Mutating a minibinder against a Xanthomonadaceae HEPN AbiU2-like domain-containing protein

Target sequence: MGSNKQLTRRQMKMGLYKLTLARSDFFASRKACAYMVKHVTGFDHPLYYHLYASSVVSYAKPFVNSAIGVLPSRWAKFEHRWMTDVHNDVIRARHEVIAHNDQNARKLTIVPPGAAPDDIVPMSRIGIALKLDTYYISGGLFSSLGQVCQYQIDRLNKAIDDALDELYEGRELPSESFELTLDDEL

Starting binder sequence: MGPPEQVNVAAREIYDREGTLTRAQVEAAIRKYFPDSTAEEEIRTITNQFYGFFKQVYGDLPD

A model of the two together, with the target as the first chain:
């Protein structure tokens, strides 16, 4: 009786923990996507790559191996084919972001002395500047990924509410905040 | 450009012109760009998801 309750409660807590972390990751991806859609008009935006990497890595995080495990496979299934396609594209793009050197995405430009814009300072002793351009996925991905993030958040909200009900409905709770720990009674 | 991107472009044009964006306008864009075979329940679900994300993009929107 006691050991079965401990294992079941521990499993419910781990489930809640996974869902909450996943929602936080989708929040972070959605925030990057929303900023991209509103403010970023081209690849030359100084934060383009950082926002791209954040959106992709944050979205993918609940689906990669970790100490707490990954989300169940049902969270990678969608009612609409276009959402599944975006999900799969982002999981693949995360691999490319981690690898960092997709040659098809990067151009190196030699800027001779006197050819640089005023705001570029030559780095070499002979006055040559270097400029690194990369090709990135268009802004259209970020609107689609933002919608997929919203879909995930909406269904995670429901699942988290259900998990909280399973853990705490009908229980007397302390008056102060407490940390969720797997092995205690709360 | 697929239907999600077409809806996003249309929503941006409306927002830039009118200073706001409504759920009904998002639904109309979805009906325009998604396949005619899209079921009514699916249109409602997609509209809610798109509008929820547009609130993140454009800030405080009606509804």
């Amino acid at each position: 009786m006691g050991s079965n309750k401990q294992l079941t409660r521990r499993q419910m807590k781990m489930g809640l923990y996974k869902l909450t972390l996943a929602r936080s990751d989708f929040f972070a991806s959605r925030k990057a996507c929303a900023y991209m859609v509103k403010h970023v008009t081209g690849f030359d935006h100084p934060l383009y790559y950082h926002l791209y990497a954040s959106s992709v890595v944050s979205y993918a995080k609940p689906f990669v191996n970790s100490a707490i495990g990954v989300l169940p496979s049902r969270w990678a299934k969608f009612e609409h084919r276009w959402m599944t396609d975006v999900h799969n594209d982002v999981i693949r793009a995360r691999h490319e972001v981690i690898a960092h050197n997709d040659q098809n995405a990067r151009k190196l430009t030699i800027v001779p002395p006197g050819a640089a814009p005023d705001d570029i300072v030559p780095m070499s002793r002979i006055g040559i500047a270097l400029k690194l351009d990369t090709y990135y996925i268009s802004g259209g991905l970020f609107s689609s990924l933002g919608q997929v993030c919203q879909y995930q958040i909406d269904r995670l909200n429901k699942a988290i509410d259900d998990a909280l009900d399973e853990l705490y409905e009908g229980r007397e709770l302390p008056s102060e905040s407490f940390e969720l720990t797997l092995d205690d009674e709360l | 450009m697929g239907p999600p991107e077409q809806v996003n472009v249309a929503a941006r044009e409306i927002y830039d012109r009118e200073g706001t964006l409504t759920r009904a306008q998002v639904e109309a864009a979805i009906r325009k760009y998604f396949p005619d075979s899209t079921a009514e329940e699916e249109i409602r679900t997609i509209t809610n998801q798109f509008y929820g994300f547009f609130k993140q993009v454009y800030g405080d929107l009606p509804d």

All structures and binding outcomes here are computed predictions, and none has been checked by experiment.

1. Q: Would the E42Y variant, altered in binder helix 3, bind more weakly or more strongly than the reference (the best design so far, here the starting binder)?
A: More weakly, the prediction says. An acidic side chain gives way to a large aromatic one, but neither version has a reliable placement on the target, so contacts cannot explain the drop. The mutation is not kept.

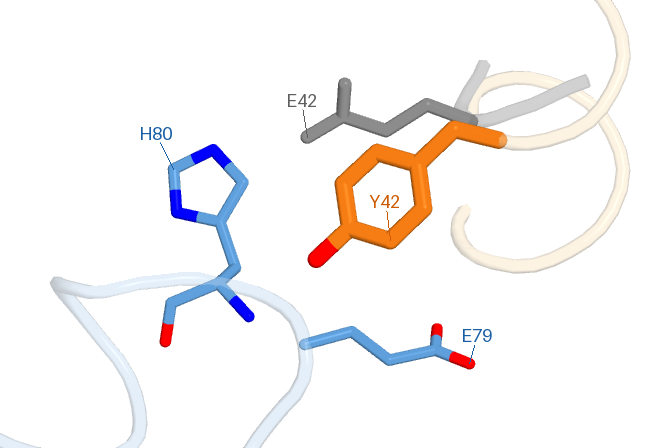
Binder mutation E42Y with target E79 and H80; in close-ups the old side chain is gray, the new one orange and target residues blue. The close-ups each come from a single predicted structure, whose polar contacts are dashed; the text follows the consensus of the predictions, so the two can differ.

2. Q: Does T45H, in binder helix 3, hurt or help binding?
A: It is predicted to hurt. Histidine puts a bulkier ring in place of a small hydroxyl-bearing side chain. With the docking uncertain before and after, the cause is unclear, and T45 stays.

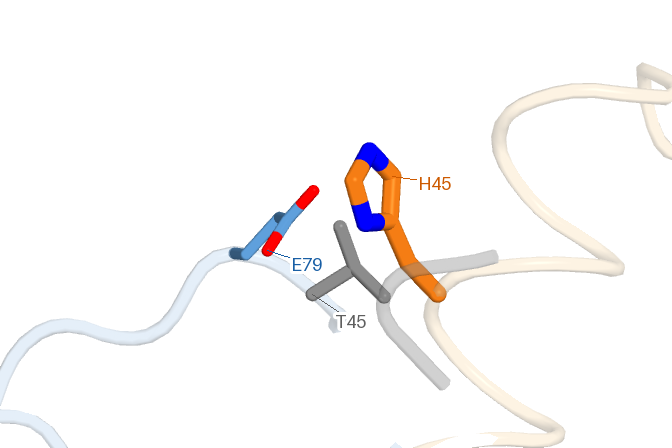
Binder mutation T45H with target E79.

3. Q: If we swap in F50T, in helix 3, does the binder hold onto the target any differently?
A: Yes, it is expected to lose hold. Threonine offers much less nonpolar surface than phenylalanine, which may matter, though neither design docks clearly enough to reveal a lost contact. The reference is unchanged.

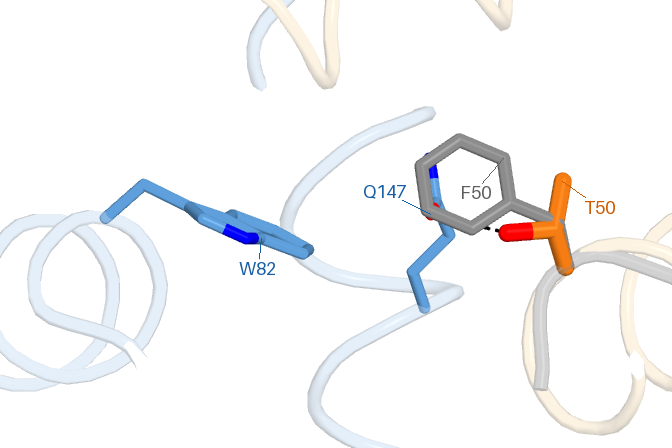
Binder mutation F50T with target W82 and Q147.

4. Q: Does the I46L variant, altered in binder helix 3, bind less well than the reference?
A: No, it is predicted to bind better. The binder now takes up a definite position, with L46 resting against target H80. Leucine is the same size as isoleucine but branches farther from the backbone, so it may suit the helix better or meet the histidine ring more easily. I46L is carried forward.

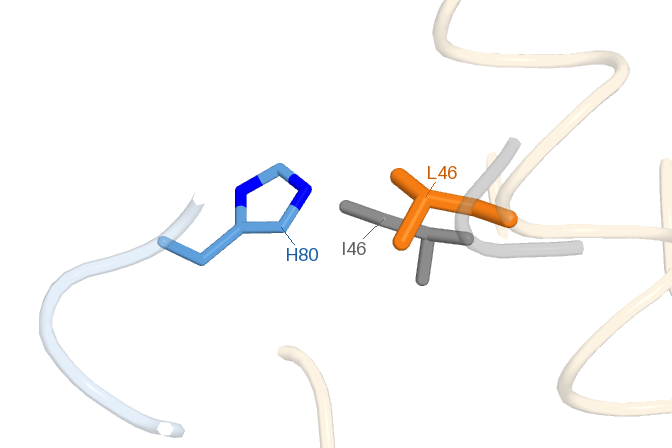
Binder mutation I46L with target H80.

5. Q: Is the P4K variant, altered in binder helix 1, worse at binding than the reference?
A: Yes, it is computed to be far worse. Binder P4 lies against target W82, whereas the lysine variant has no dependable docking. Proline's compact ring often sits well on an aromatic face, and a flexible, charged chain is probably a poor substitute. P4 stays.

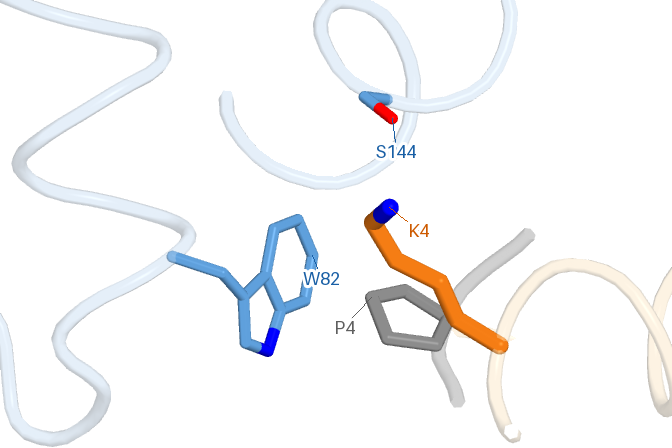
Binder mutation P4K with target W82 and S144.

6. Q: Suppose F34Y were introduced into a binder loop. What would happen to binding?
A: It is predicted to weaken sharply. Binder F34 only grazes target W82, yet with tyrosine the binder's placement becomes uncertain. So light a contact hardly explains the loss; perhaps the added hydroxyl disturbs packing around the loop. The mutation is dropped.

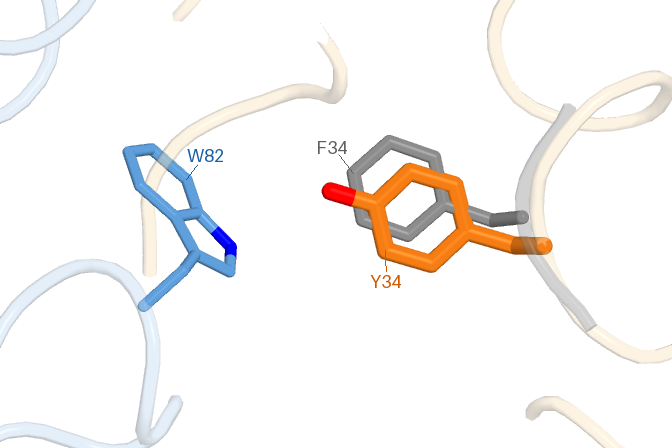
Binder mutation F34Y with target W82, the variant overlaid on the earlier design's pose.

7. Q: Would the V57I variant, altered in binder helix 3, bind more weakly or more strongly than the reference?
A: More weakly, by prediction. Binder V57 nestles against target A34, V37 and K38, and the isoleucine variant lacks a clear binding position. The side chain grows by just one carbon, which suggests little spare room against this target helix. V57 is retained.

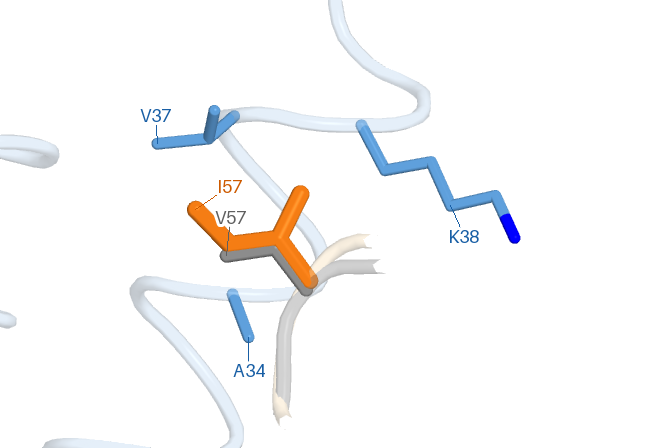
Binder mutation V57I with target A34, V37 and K38.

8. Q: Does P4V, in binder helix 1, hurt or help binding?
A: It hurts predicted binding badly. Proline's contact with target W82 again gives way to an uncertain docking. Since nonpolar valine fails as lysine does, charge alone is an unlikely explanation. Proline's ring shape, or its restraint on the backbone early in the helix, may be what counts. The reference keeps P4.

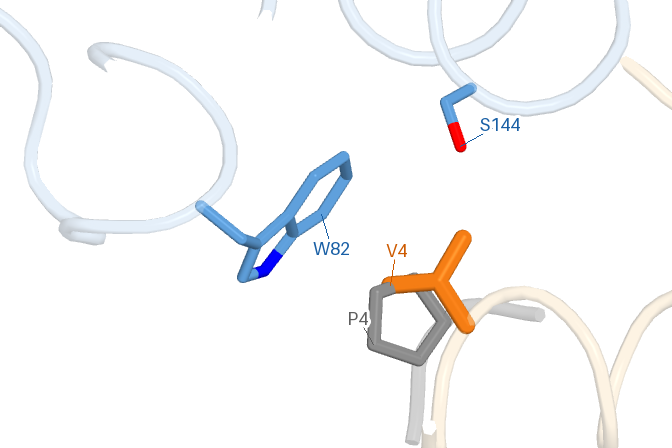
Binder mutation P4V with target W82 and S144.

9. Q: If we swap in F53W, in helix 3, does the binder hold on any differently?
A: Yes, its modelled hold loosens. Binder F53 sits among target R30, C33, A34, G146, Q147 and Q150, and its backbone hydrogen-bonds to that Q150. With tryptophan, no trustworthy arrangement emerges. The larger double ring may not fit so enclosed a site, and F53 stays.

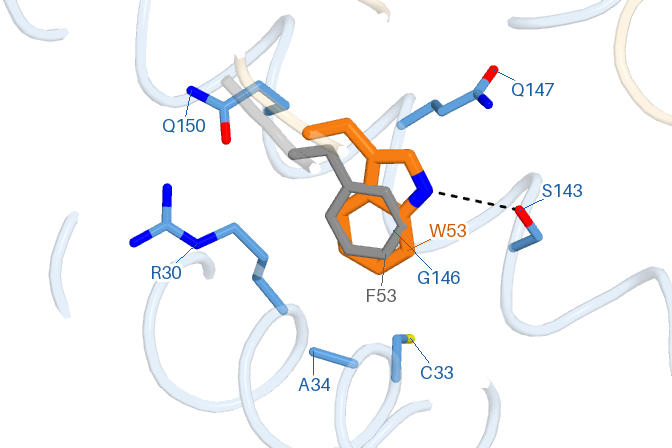
Binder mutation F53W with target R30, C33, A34, S143, G146, Q147 and Q150.

10. Q: Does the F50L variant, altered in binder helix 3, bind less well than the reference?
A: Yes, less well in the prediction. Binder F50 presses against target W82 and Q147, while the leucine variant cannot be placed reliably. Together with threonine in step 3, this suggests that the position needs a broad aromatic ring and that being nonpolar is not enough. F50 remains.

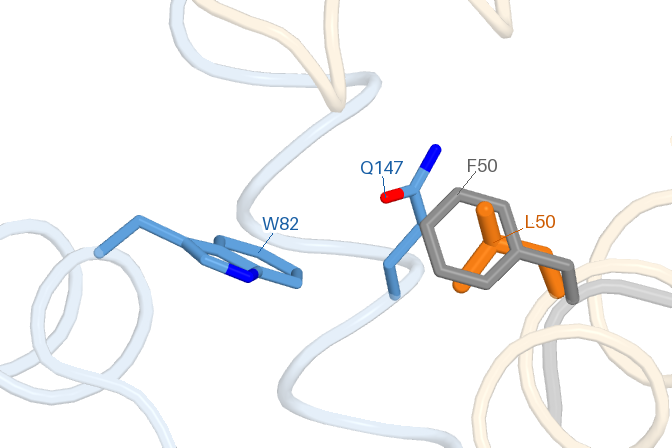
Binder mutation F50L with target W82 and Q147.

11. Q: Is the S37V variant, altered in a binder loop, worse at binding than the reference?
A: No, it is predicted to be far better. Binder S37 makes no consistent contact with the target, and valine only brushes target H80. That is too little to explain such a gain, so the branched side chain may instead steady the loop. S37V joins I46L in the reference.

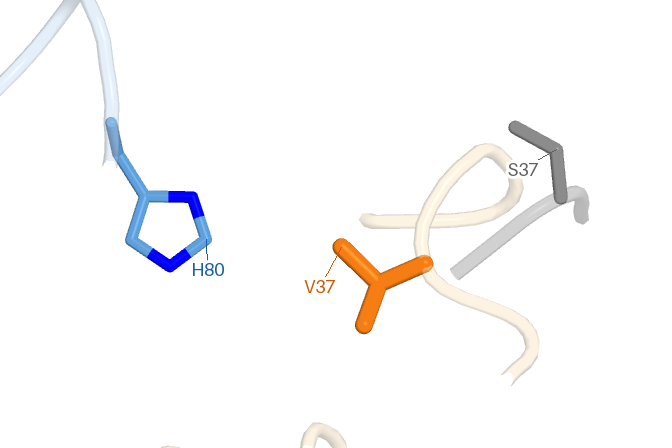
Binder mutation S37V with target H80, the old binder overlaid on the new pose.

12. Q: Suppose E42Y were introduced into helix 3 of this updated reference. What would happen to binding?
A: It is expected to weaken greatly. Binder E42 skims target H80, and tyrosine skims target E79 instead. These faint contacts leave the loss unexplained, but its direction matches step 1, so tyrosine is disfavored in both backgrounds. E42 stays.

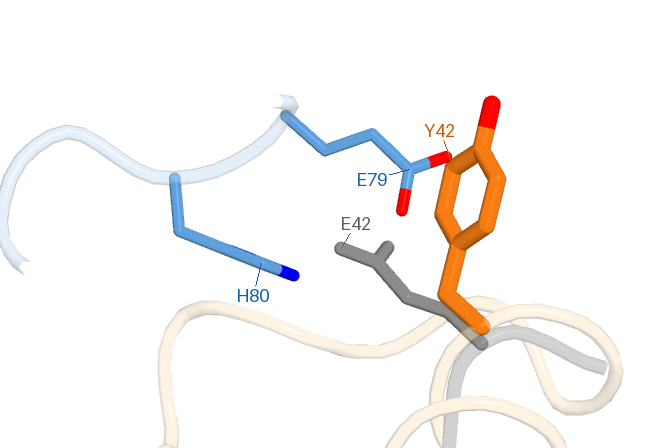
Binder mutation E42Y with target E79 and H80.

13. Q: Would the R12L variant, altered in binder helix 1, bind more weakly or more strongly than the reference?
A: Far more weakly, according to the prediction. Binder R12 hydrogen-bonds to the backbone of target V37, and with leucine the docking becomes doubtful. Leucine's side chain is shorter and cannot donate a hydrogen bond, so a polar anchor is probably lost. The mutation is discarded.

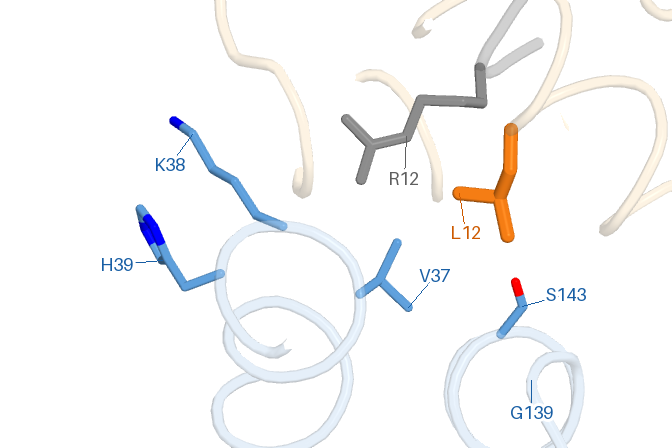
Binder mutation R12L with target V37, K38, H39, G139 and S143.

14. Q: Does Q56W, in binder helix 3, hurt or help binding?
A: It is computed to hurt a great deal. Both glutamine and tryptophan lie against target R30, and binder N8 even gains a hydrogen bond to target Q147. The contacts do not account for the drop, although a bulky, rigid ring may fit less comfortably than a flexible amide. Q56 is retained.

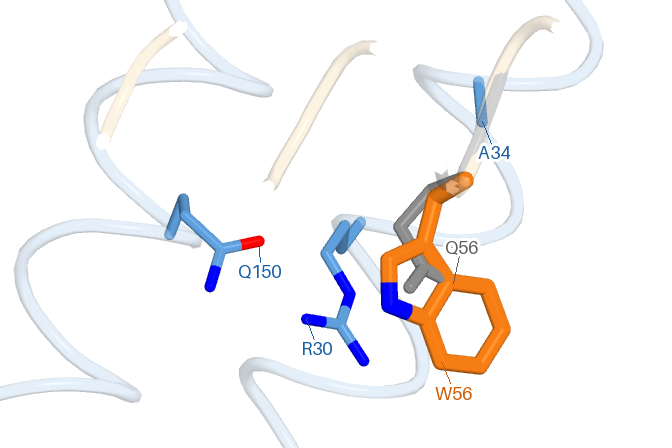
Binder mutation Q56W with target R30, A34 and Q150.

15. Q: If we swap in F54H, in helix 3, does the binder hold on any differently?
A: Yes, it is predicted to lose hold. Either ring makes only glancing contact with target Q147, and the hydrogen bond from binder N8 to that residue appears again. The interface offers no clear cause; the more polar histidine might pack less well within the binder itself. F54 stays.

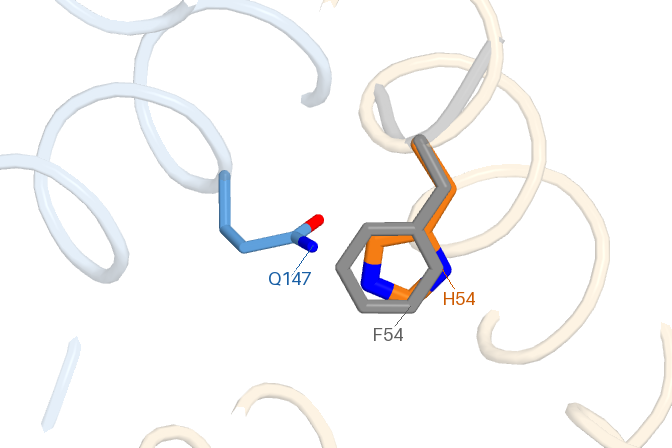
Binder mutation F54H with target Q147.

16. Q: Does the Q49V variant, altered in binder helix 3, bind less well than the reference?
A: No, its predicted binding is far better. Binder Q49 hydrogen-bonds to both the backbone and side chain of target Q147 and leans on target Q150 and Y151. Valine gives up those bonds and fits against all three residues. Elsewhere, binder N8 gains its hydrogen bond to target Q147, and binder F53 stops packing against target Q150. The N8 bond also appears in the losing steps 14 and 15, so compact nonpolar packing seems the likelier source of the gain. Q49V is kept.

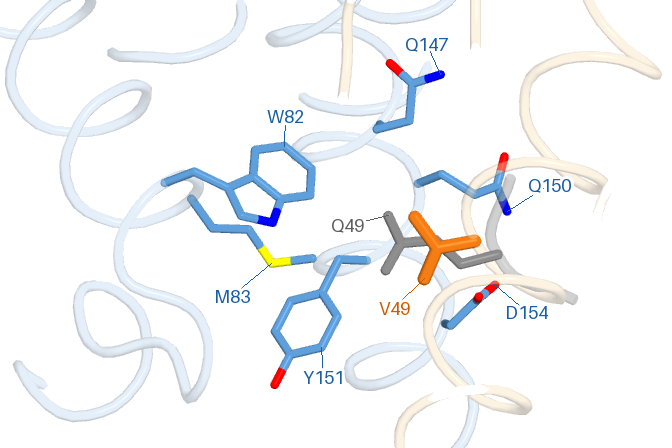
Binder mutation Q49V with target W82, M83, Q147, Q150, Y151 and D154.

The best design overall carries S37V, I46L and Q49V. It has a confidently modelled interface and is predicted to bind far better than the starting binder.

Final binder sequence: MGPPEQVNVAAREIYDREGTLTRAQVEAAIRKYFPDVTAEEEIRTLTNVFYGFFKQVYGDLPD

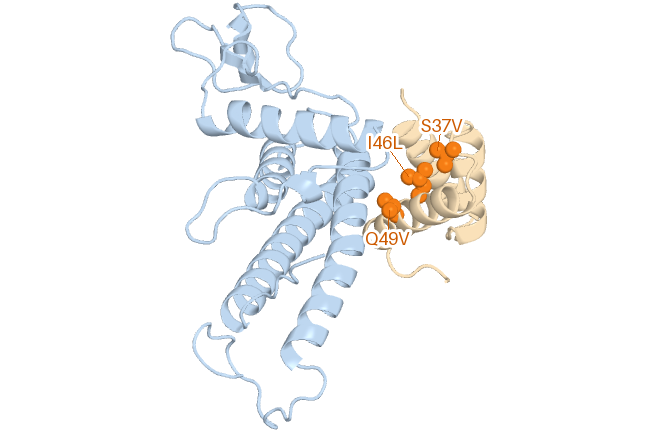
The whole final complex, with the target pale blue, the binder pale orange and the side chains from S37V, I46L and Q49V as orange spheres.

The predictions favor a binder that presents a closely fitted, mostly nonpolar face on helix 3. Binder L46 meets target H80, V49 covers target Q147, Q150 and Y151, and V57 rests on target A34, V37 and K38. Phenylalanine is preferred over the alternatives tried at binder position 50, against target W82 and Q147, and at position 53, between the target stretches around A34 and Q147. Binder T45 and Q56 add polar side chains against target Y151 and R30, respectively.

Beyond that helix, the predictions favor binder P4 and F34 against target W82, along with hydrogen bonds from helix 1. Binder R12 reaches the backbone of target V37. Binder E5 bonds to target S144, and binder N8 to target S143 and Q147, though no mutation tests either position. Valine is favored over serine at binder loop position 37, probably for an indirect reason.

The changes to avoid, by these predictions, are extra bulk at binder positions 34, 45, 53, 56 and 57, smaller side chains at 50, histidine at 54, and loss of P4 or R12. Tyrosine at binder position 42 is also disfavored, even though E42 ends up near the like charge of target E79. Across this site, a well-matched shape appears to matter more than size or the number of hydrogen bonds.